Interviewer: The target is the molybdopterin synthase sulfur carrier subunit from Pseudomonadota: MNPITVLYFGDLMARLQIGRESLRLPMSVKDVAGLMKLLAMRGGDWRAAFSQARATLRVTVNKQDAGFDAALQGGDEVAFIESVSI

The starting antibody Fv is: VH: QVQLVQSGAEVKKPGASVKVSCKASGYDIAFYGMNWVRQATGQGLEWMGGMIALIGYTGYAQKFQGRVTMTTNTAISTAYMELSSLRSEDTAVYYCVRSPAGGDPSEDPYGINPWGQGTLVTVSS VL: QSVLTQPPSASGTPGQRVTISCSGSSSNIGSTRVSWYQQLPGTAPKLLIYSNNKRPSGVPDRFSGSKSGTSASLAIGGLQSEDEADYYCAANDISGPLGVVFGGGTRLTVL

Co-folded model of the target and the binder:
């Protein structure tokens, strides 16, 4: 019931036009991969970012490097980073 | 307004460590990535690693894995790069570079060239 | 050895157009965006081109970038004496921590 916080960095923030949001997860979403699928359902640049370009994504959960199989629960912080030039 | 100011030149012996600081002003250091790039005299640029303090992301170049540590003290707006087990081939100018990866999408994230001025580290016996 | 390959030198005369090539692989240029840096003698590098072909504020439009496949190119039109510098291409590489890989640099001389 507590929402998660999702942060977007790099070109991802620029393309999605959002740096941060609060989300309540459906009971069926249990991990980062499930969250990515949920976000991709928004279509457009979201589908491109979260279903097509996964090789360029990195994720942290609660300030630690994580894989897409990392479990999620209410109150978690999830950050997505897409590769960018410096 | 955005500025990165690095610590002064260092002279070290082989086997020692060096810790270079990079003080940021004009923005919140926690929300942007900080990268470290080095350049030996007369040579090209070499990325060493980077981190984003807010979210705990760290990535080190494979060449430096195991002997580089990058940290940030957000209270004093300062990033650090520590390189251990120094060798003569580590003699280089070390730069901190702000990553564009946390910019406001309504701003030009690359309009200011946010490199530090460089820190010469000389490793000699 | 640099991960991305650039010619070590290039030259032109004032007013001419010069191109600098950058060759990589599917894990870097082929999969990520390319940037270019200018380094004047004795100074820190300066971002010249990002996201393959975009210029930050303050960079003249005579600088342009392009990317095709696993290669990228920087073009400098209307060459000026102040363009004499070292030029580096850069990209991310997806085979590791999304780190940056650089070209070896091209020393441009304006004759």
């Amino acid at each position: 019931m507590n929402p998660i916080t999702v942060l977007y960095f790099g070109d991802l923030m620029a393309r999605l036009q959002i740096g941060r949001e609060s989300l309540r997860l459906p009971m069926s979403v249990k991990d980062v991969a499930g969250l990515m699928k949920l976000l991709a359902m928004r279509g457009g640049d979201w589908r491109a970012a979260f279903s097509q370009a996964r090789a360029t994504l990195r994720v942290t959960v609660n300030k630690q490097d994580a894989g897409f199989d990392a479990a999620l629960q209410g109150g978690d912080e999830v950050a997505f980073i897409e590769s960018v030039s410096i | 307004q955005v500025q990165l100011v690095q610590s002064g030149a260092e002279v070290k012996k082989p086997g020692a460590s060096v810790k270079v600081s990079c003080k940021a002003s004009g923005y919140d250091i926690a929300f942007y990535g900080m990268n470290w790039v080095r350049q030996a005299t007369g040579q090209g640029l070499e990325w060493m690693g980077g981190m984003i303090a807010l979210i705990g992301y760290t990535g080190y170049a494979q060449k430096f894995q195991g002997r580089v540590t990058m940290t940030t003290n957000t209270a004093i707006s300062t990033a650090y790069m520590e390189l251990s087990s120094l060798r003569s081939e580590d003699t280089a100018v070390y730069y901190c570079v702000r990553s564009p990866a946390g910019g406001d999408p309504s701003e030009d994230p690359y309009g200011i060239n946010p490199w530090g001025q460089g820190t010469l580290v000389t490793v000699s016996s | 050895q640099s991960v991305l390959t650039q010619p070590p030198s290039a030259s032109g005369t004032p007013g001419q157009r010069v191109t600098i090539s950058c060759s990589g692989s599917s894990s870097n240029i082929g999969s990520t965006r390319v940037s270019w840096y200018q380094q004047l003698p004795g100074t820190a590098p300066k971002l010249l081109i990002y996201s393959n072909n975009k210029r930050p504020s303050g960079v003249p439009d005579r600088f342009s970038g392009s990317k095709s496949g696993t290669s990228a190119s920087l073009a400098i039109g209307g060459l000026q004496s102040e363009d004499e510098a070292d030029y580096y291409c850069a990209a991310n590489d997806i085979s590791g921590p999304l780190g940056v890989v650089f070209g070896g640099g091209t020393r441009l001389t304006v004759l």

All structures and binding effects here are computed, not measured.

The first candidate is H:Phe31Lys + H:Tyr57Leu + H:Gly103Thr + L:Arg33Tyr, numbering each chain sequentially, with H: and L: for the antibody's heavy and light chains and no prefix for the target. H:Phe31 grazes Phe9, H:Tyr57 rests against Arg58, Thr60 and Ile81, H:Gly103 brushes Met13, and L:Arg33 salt-bridges Asp11 but sits near Arg15. What happens to binding?

Designer: Predicted binding increases, making this the incumbent. H:Lys31 stays marginal and H:Leu57 keeps only Thr60. H:Thr103 meets Phe9 and hydrogen-bonds to the Tyr8 and Gly19 backbones, while H:Gly102 gains a backbone bond with Gly10. L:Tyr33 lies against Thr56 and Val84. Anchoring CDR-H3 and removing a charge repulsion may both help, but no change is isolated.

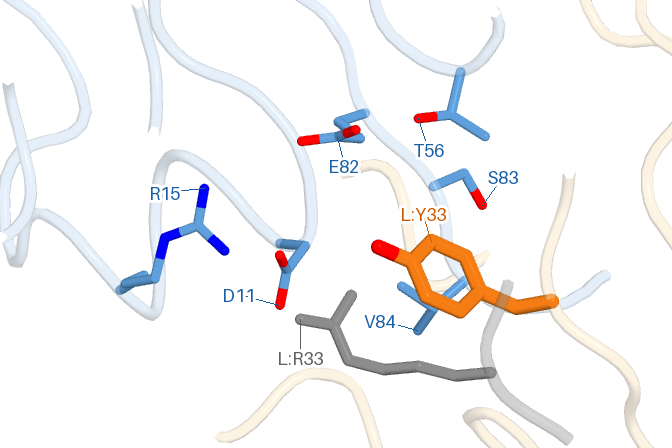
L:Arg33Tyr, with the old side chain gray, the new one orange, and target residues including Asp11, Arg15, Thr56 and Val84 blue. These views use one predicted model apiece and draw its polar contacts as dashes; the text counts only contacts that most of the models share.

Interviewer: In CDR-H2, the H:Leu54 backbone hydrogen-bonds to Lys63. Does H:Leu54Glu weaken or strengthen the grip?

Designer: It weakens the modelled grip. Glutamate keeps that bond and salt-bridges Arg20, but H:Thr103 loses both hydrogen bonds and H:Ile52 leaves Ile81. The new charge pair apparently cannot repay those losses.

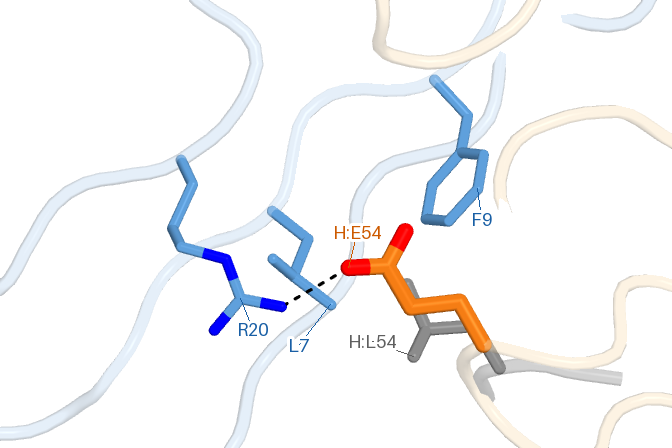
H:Leu54Glu beside Leu7, Phe9 and Arg20.

Interviewer: Does H:Leu54Phe, replacing that same leucine by Lys63, weaken or strengthen binding?

Designer: It greatly weakens predicted binding. The backbone bond survives and the ring reaches Leu7, but H:Ile52 again loses Ile81. Both replacements seem to disturb how the loop sits.

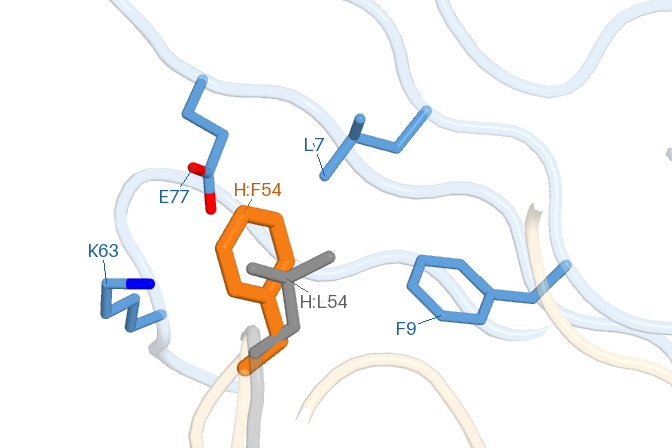
H:Leu54Phe with Leu7, Phe9, Lys63 and Glu77.

Interviewer: H:Ile55 covers Phe9, Ala79 and Ile81, and H:Thr103 holds Tyr8, Phe9 and Gly19. H:Asn113 just reaches Ile86, as L:Gly96 does Arg58. How does H:Ile55Val + H:Thr103Gly + H:Asn113Arg + L:Gly96Asp alter the interaction?

Designer: The computed interaction is diminished. H:Val55 misses Ile81, H:Gly103 bonds to Tyr8 and Arg20 but gives up Phe9, and L:Asp96 finds no stable partner. H:Arg113 gains Ser85 and Ile86. Thinner hydrophobic packing may outweigh that gain, though the four effects cannot be separated.

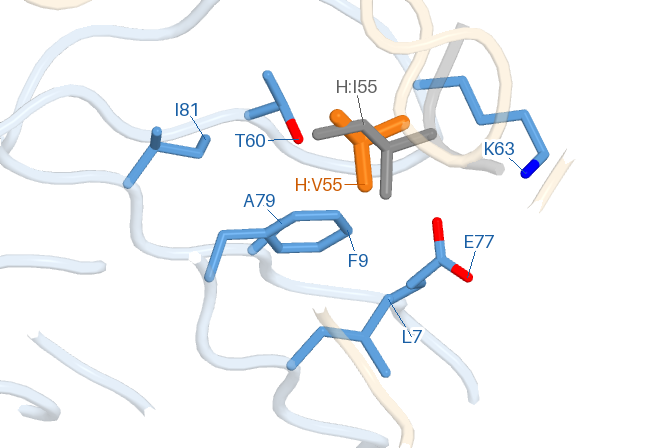
H:Ile55Val among target residues including Phe9, Ala79 and Ile81.

Interviewer: H:Ile52 in CDR-H2 sits against Phe9 and Ile81. Would H:Ile52Phe hurt the grip?

Designer: Yes, predicted binding falls sharply. The ring retains only Phe9, and H:Thr103 loses its hydrogen bonds. This hydrophobic strand surface probably accommodates a branched side chain better than a bulky ring.

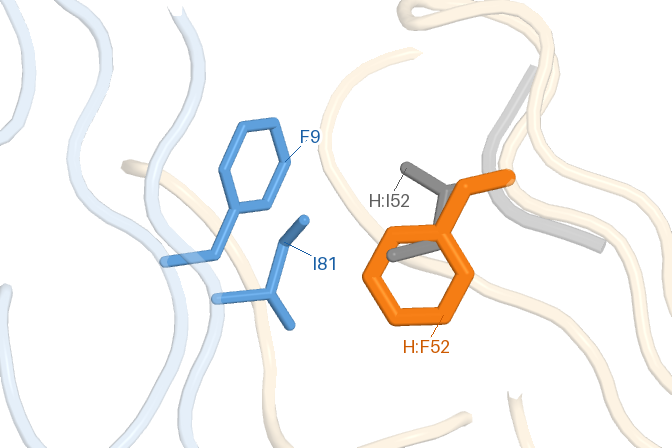
H:Ile52Phe with Phe9 and Ile81.

Interviewer: H:Pro100 in CDR-H3 touches Ser85 and Ile86 in the target's tail. What happens with H:Pro100Tyr?

Designer: Predicted binding stays about level, so the incumbent remains. Tyrosine hydrogen-bonds to Asp11 instead, while L:Tyr33 and L:Ser51 lose Val84. It looks like an even trade.

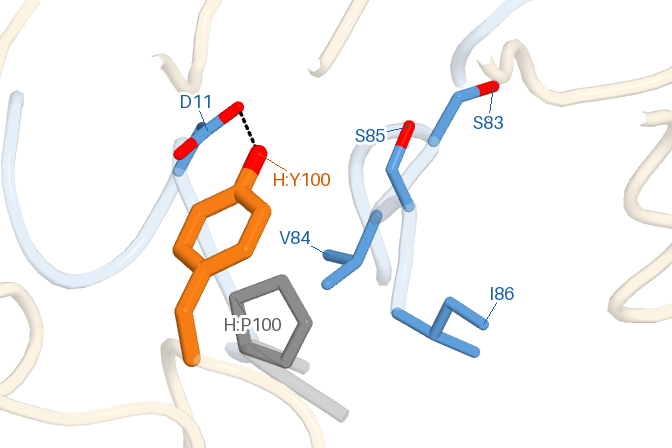
H:Pro100Tyr with Asp11 and Ser83 through Ile86.

Interviewer: L:Ile94 in CDR-L3 leans on Ala55. Does L:Ile94Val loosen or tighten the grip?

Designer: Neither; the modelled grip is essentially unchanged, and isoleucine stays. Valine still reaches Ala55, suggesting that the extra carbon contributes little.

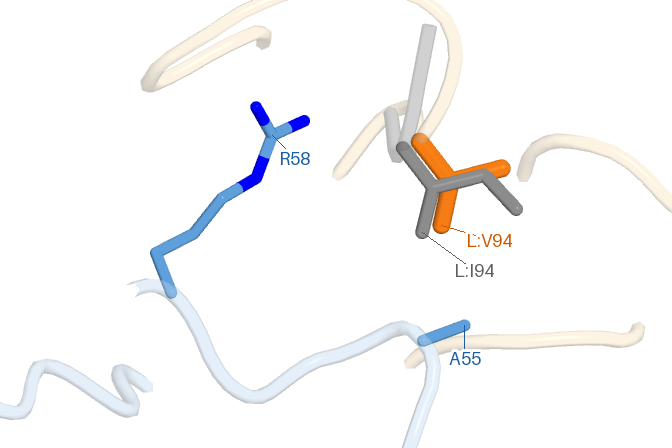
L:Ile94Val beside Ala55 and Arg58.

Interviewer: H:Gly102 pairs backbone to backbone with Gly10. Does H:Gly102Arg weaken or strengthen binding?

Designer: It is predicted to weaken it severely. Arginine only skims Phe9, Met13 and Gly19, the Gly10 bond disappears, and H:Thr103 loses its bond to Tyr8. Such a close backbone approach probably depends on glycine's small size and flexibility.

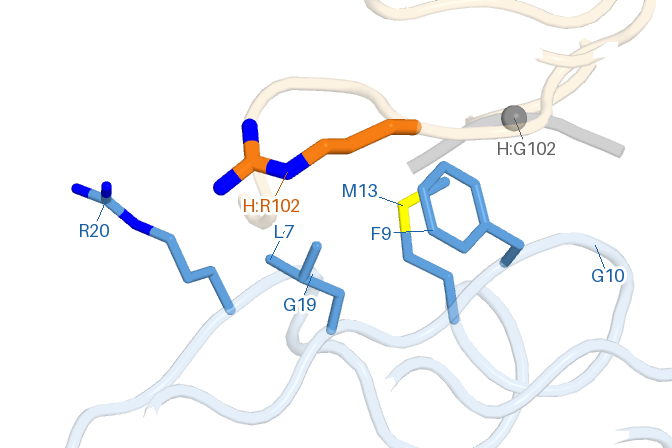
H:Gly102Arg with target residues including Phe9, Gly10, Met13 and Gly19.

Interviewer: H:Gly56 grazes Lys63 and H:Arg98 grazes Ile86, while H:Pro109 contacts Met13 and H:Tyr110 contacts Val84. How does H:Gly56Phe + H:Arg98Ser + H:Pro109Thr + H:Tyr110Ile alter the interaction?

Designer: The predicted interaction is diminished. H:Phe56 settles against Lys63 and H:Ile110 against Ala14, but H:Ser98 and H:Thr109 make no lasting contact. Losing the packing on Met13 and Val84 may matter, though no single change can be blamed.

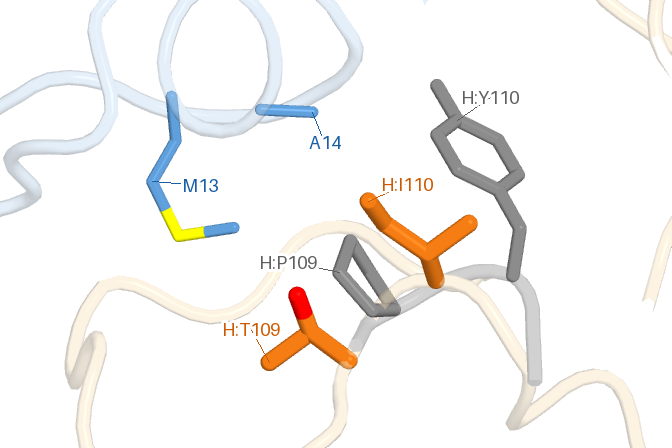
H:Tyr110Ile + H:Pro109Thr near Met13 and Ala14, with the old binder overlaid on the new pose.

Interviewer: Framework residue L:Tyr50 lightly touches Val84 and Ser85. Would L:Tyr50Asp hurt the grip?

Designer: Yes, binding is expected to weaken. Aspartate hydrogen-bonds to Ser85 but brings its negative charge near Asp11. That repulsion, with lost CDR-H2 packing on Thr60 and Ile81, plausibly outweighs the bond.

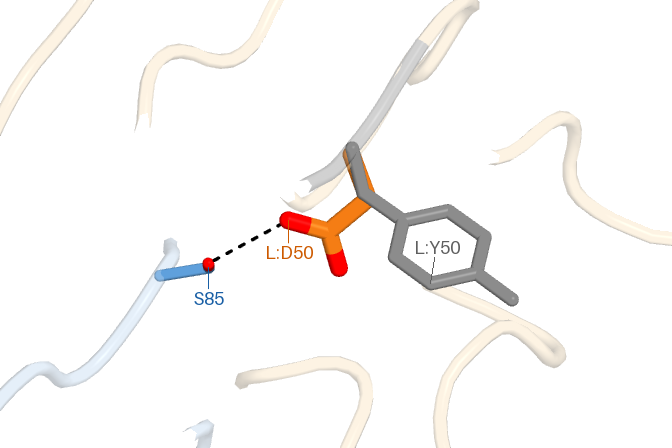
L:Tyr50Asp near Ser85, with the old binder overlaid on the new pose.

Interviewer: H:Asp104 in CDR-H3 scarcely reaches Met13. What happens with H:Asp104Phe?

Designer: Computed binding decreases steeply. Phenylalanine merely brushes Gly19, so its own contacts explain little. The bond between H:Gly102 and Gly10 is lost, hinting that aspartate supports the loop's shape.

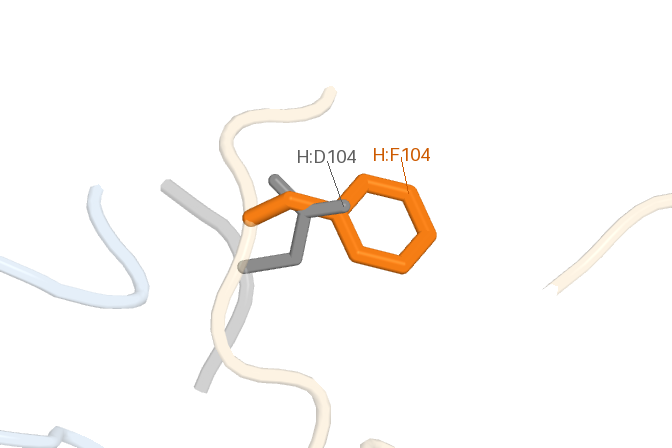
H:Asp104Phe, with the old binder overlaid on the new pose and no target residue near enough to draw.

Interviewer: Back to H:Pro100, against Ser85 and Ile86. Does H:Pro100Asp weaken or strengthen the grip?

Designer: It greatly strengthens the predicted grip, and this candidate becomes the incumbent. Aspartate nestles against Ser83 and Ser85, hydrogen-bonding to Ser83 and the Val84 and Ser85 backbones. A short carboxylate seems well placed to gather the tail's hydrogen-bond donors, which neither proline nor tyrosine does.

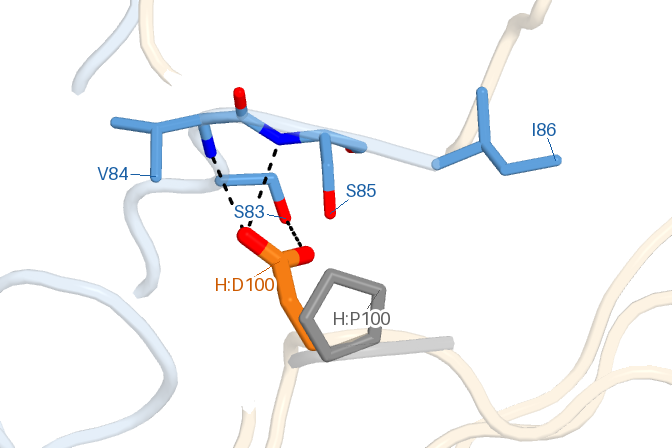
H:Pro100Asp with Ser83, Val84, Ser85 and Ile86.

Interviewer: L:Ser35 in CDR-L1 also touches Ser85. Does L:Ser35Tyr weaken or strengthen binding?

Designer: It weakens modelled binding drastically. Tyrosine still meets Ser85, but H:Asp100 loses its bonds to Ser83 and Val84. The larger side chain probably pushes the tail out of position.

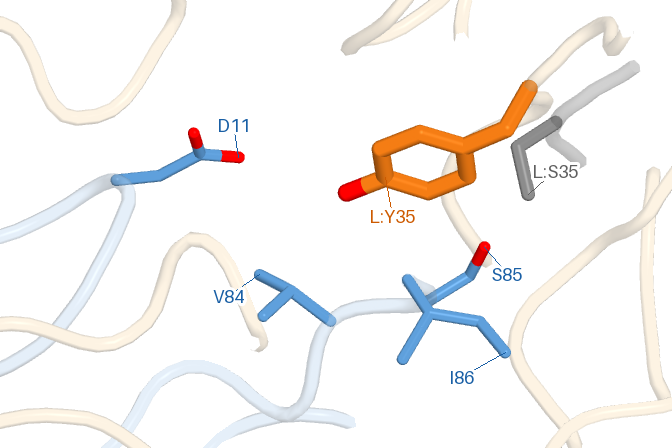
L:Ser35Tyr with Asp11, Val84, Ser85 and Ile86.

Interviewer: H:Ile55 covers Phe9, Ala79 and Ile81, and H:Leu57 now grazes Thr60. L:Ser51 touches Val84 and shares a backbone bond with it, while L:Asn92 skims Ser83 and Ser85. How does H:Ile55Lys + H:Leu57Asn + L:Ser51Leu + L:Asn92Gln alter the interaction?

Designer: The predicted interaction is greatly diminished. No reliable arrangement of the complex emerges, so there are no contacts to interpret. Placing lysine on a hydrophobic patch is one possible cause among the four changes.

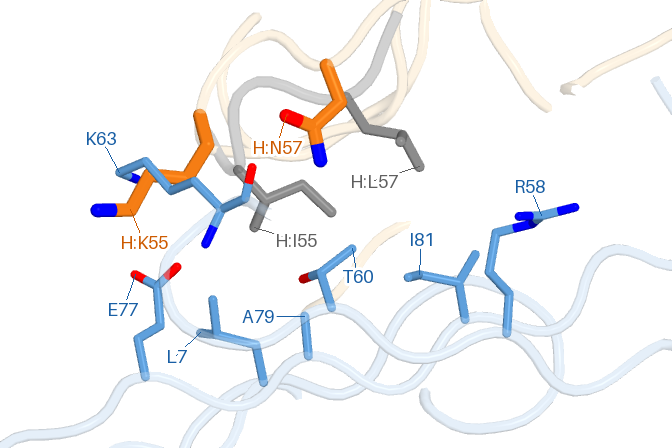
H:Ile55Lys + H:Leu57Asn overlaid on the earlier pose, with target residues including Thr60, Ala79 and Ile81.

Interviewer: L:Ile94 still leans on Ala55. Would L:Ile94Pro hurt the grip?

Designer: No, it improves the predicted grip and joins the incumbent. Proline keeps Ala55, its backbone hydrogen-bonds to Arg58, and H:Trp115 gains Ile86. Since valine makes little difference here, the benefit may come from proline constraining the loop.

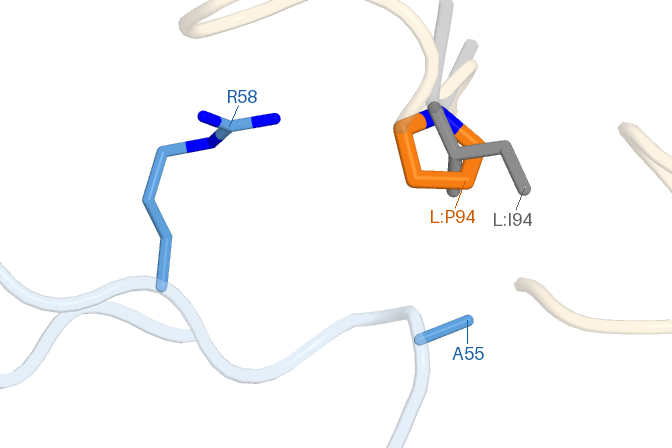
L:Ile94Pro beside Ala55 and Arg58.

Interviewer: H:Asp100 hydrogen-bonds along Ser83, Val84 and Ser85. What happens with H:Asp100Ser?

Designer: Predicted binding decreases sharply. Serine retains only a glancing contact with Ser85, and H:Tyr110 loses its Asp11 bond and Val84 packing. Polarity alone appears insufficient without the carboxylate's reach and two accepting oxygens.

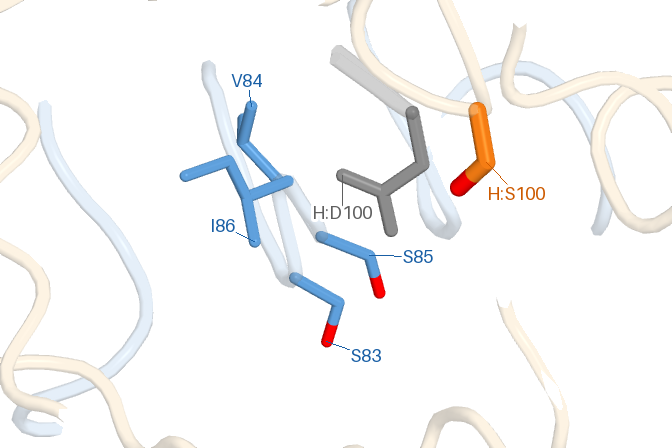
H:Asp100Ser with Ser83, Val84, Ser85 and Ile86.

Interviewer: Which design comes out best overall?

Designer: The one carrying H:Phe31Lys + H:Tyr57Leu + H:Pro100Asp + H:Gly103Thr + L:Arg33Tyr + L:Ile94Pro. It has a confidently modelled interface and is predicted to bind far better than the start.

Its sequence is: VH: QVQLVQSGAEVKKPGASVKVSCKASGYDIAKYGMNWVRQATGQGLEWMGGMIALIGLTGYAQKFQGRVTMTTNTAISTAYMELSSLRSEDTAVYYCVRSDAGTDPSEDPYGINPWGQGTLVTVSS VL: QSVLTQPPSASGTPGQRVTISCSGSSSNIGSTYVSWYQQLPGTAPKLLIYSNNKRPSGVPDRFSGSKSGTSASLAIGGLQSEDEADYYCAANDPSGPLGVVFGGGTRLTVL

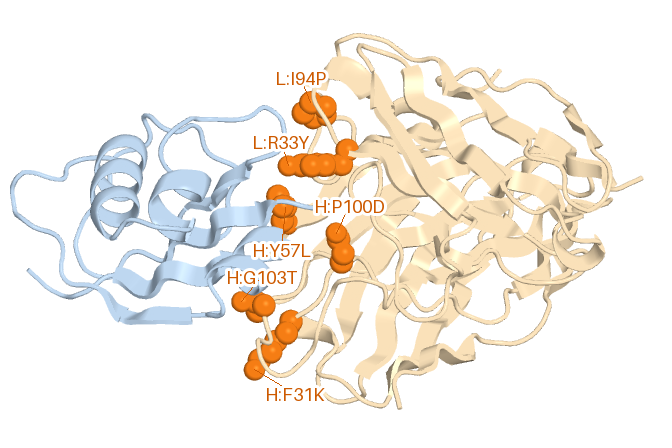
The final complex, with the target pale blue, the binder pale orange, and side chains that differ from the start as orange spheres.

Interviewer: What does this target want from a binder?

Designer: The predictions favor holding its tail, Ser83 to Ile86, with aspartate at H:100 and a small residue at L:35, surrounded by packing from H:Tyr110, L:Tyr33 and L:Tyr50. They favor a close CDR-H3 approach to Tyr8 through Gly10, with glycine at H:102 and aspartate kept at H:104. H:Thr103 bonds there too, although, like L:Tyr33 and H:Tyr110, it is never changed alone.

Over Phe9, Ala79 and Ile81, they prefer branched aliphatic side chains at H:52 and probably H:55, with leucine alongside at H:54. Proline suits L:94, beside Ala55 and Arg58. They disfavor aromatic bulk at H:52, H:54, H:104 and L:35, arginine at H:102, and negative charge near Asp11. A new salt bridge or hydrogen bond is not expected to pay if it displaces these anchors.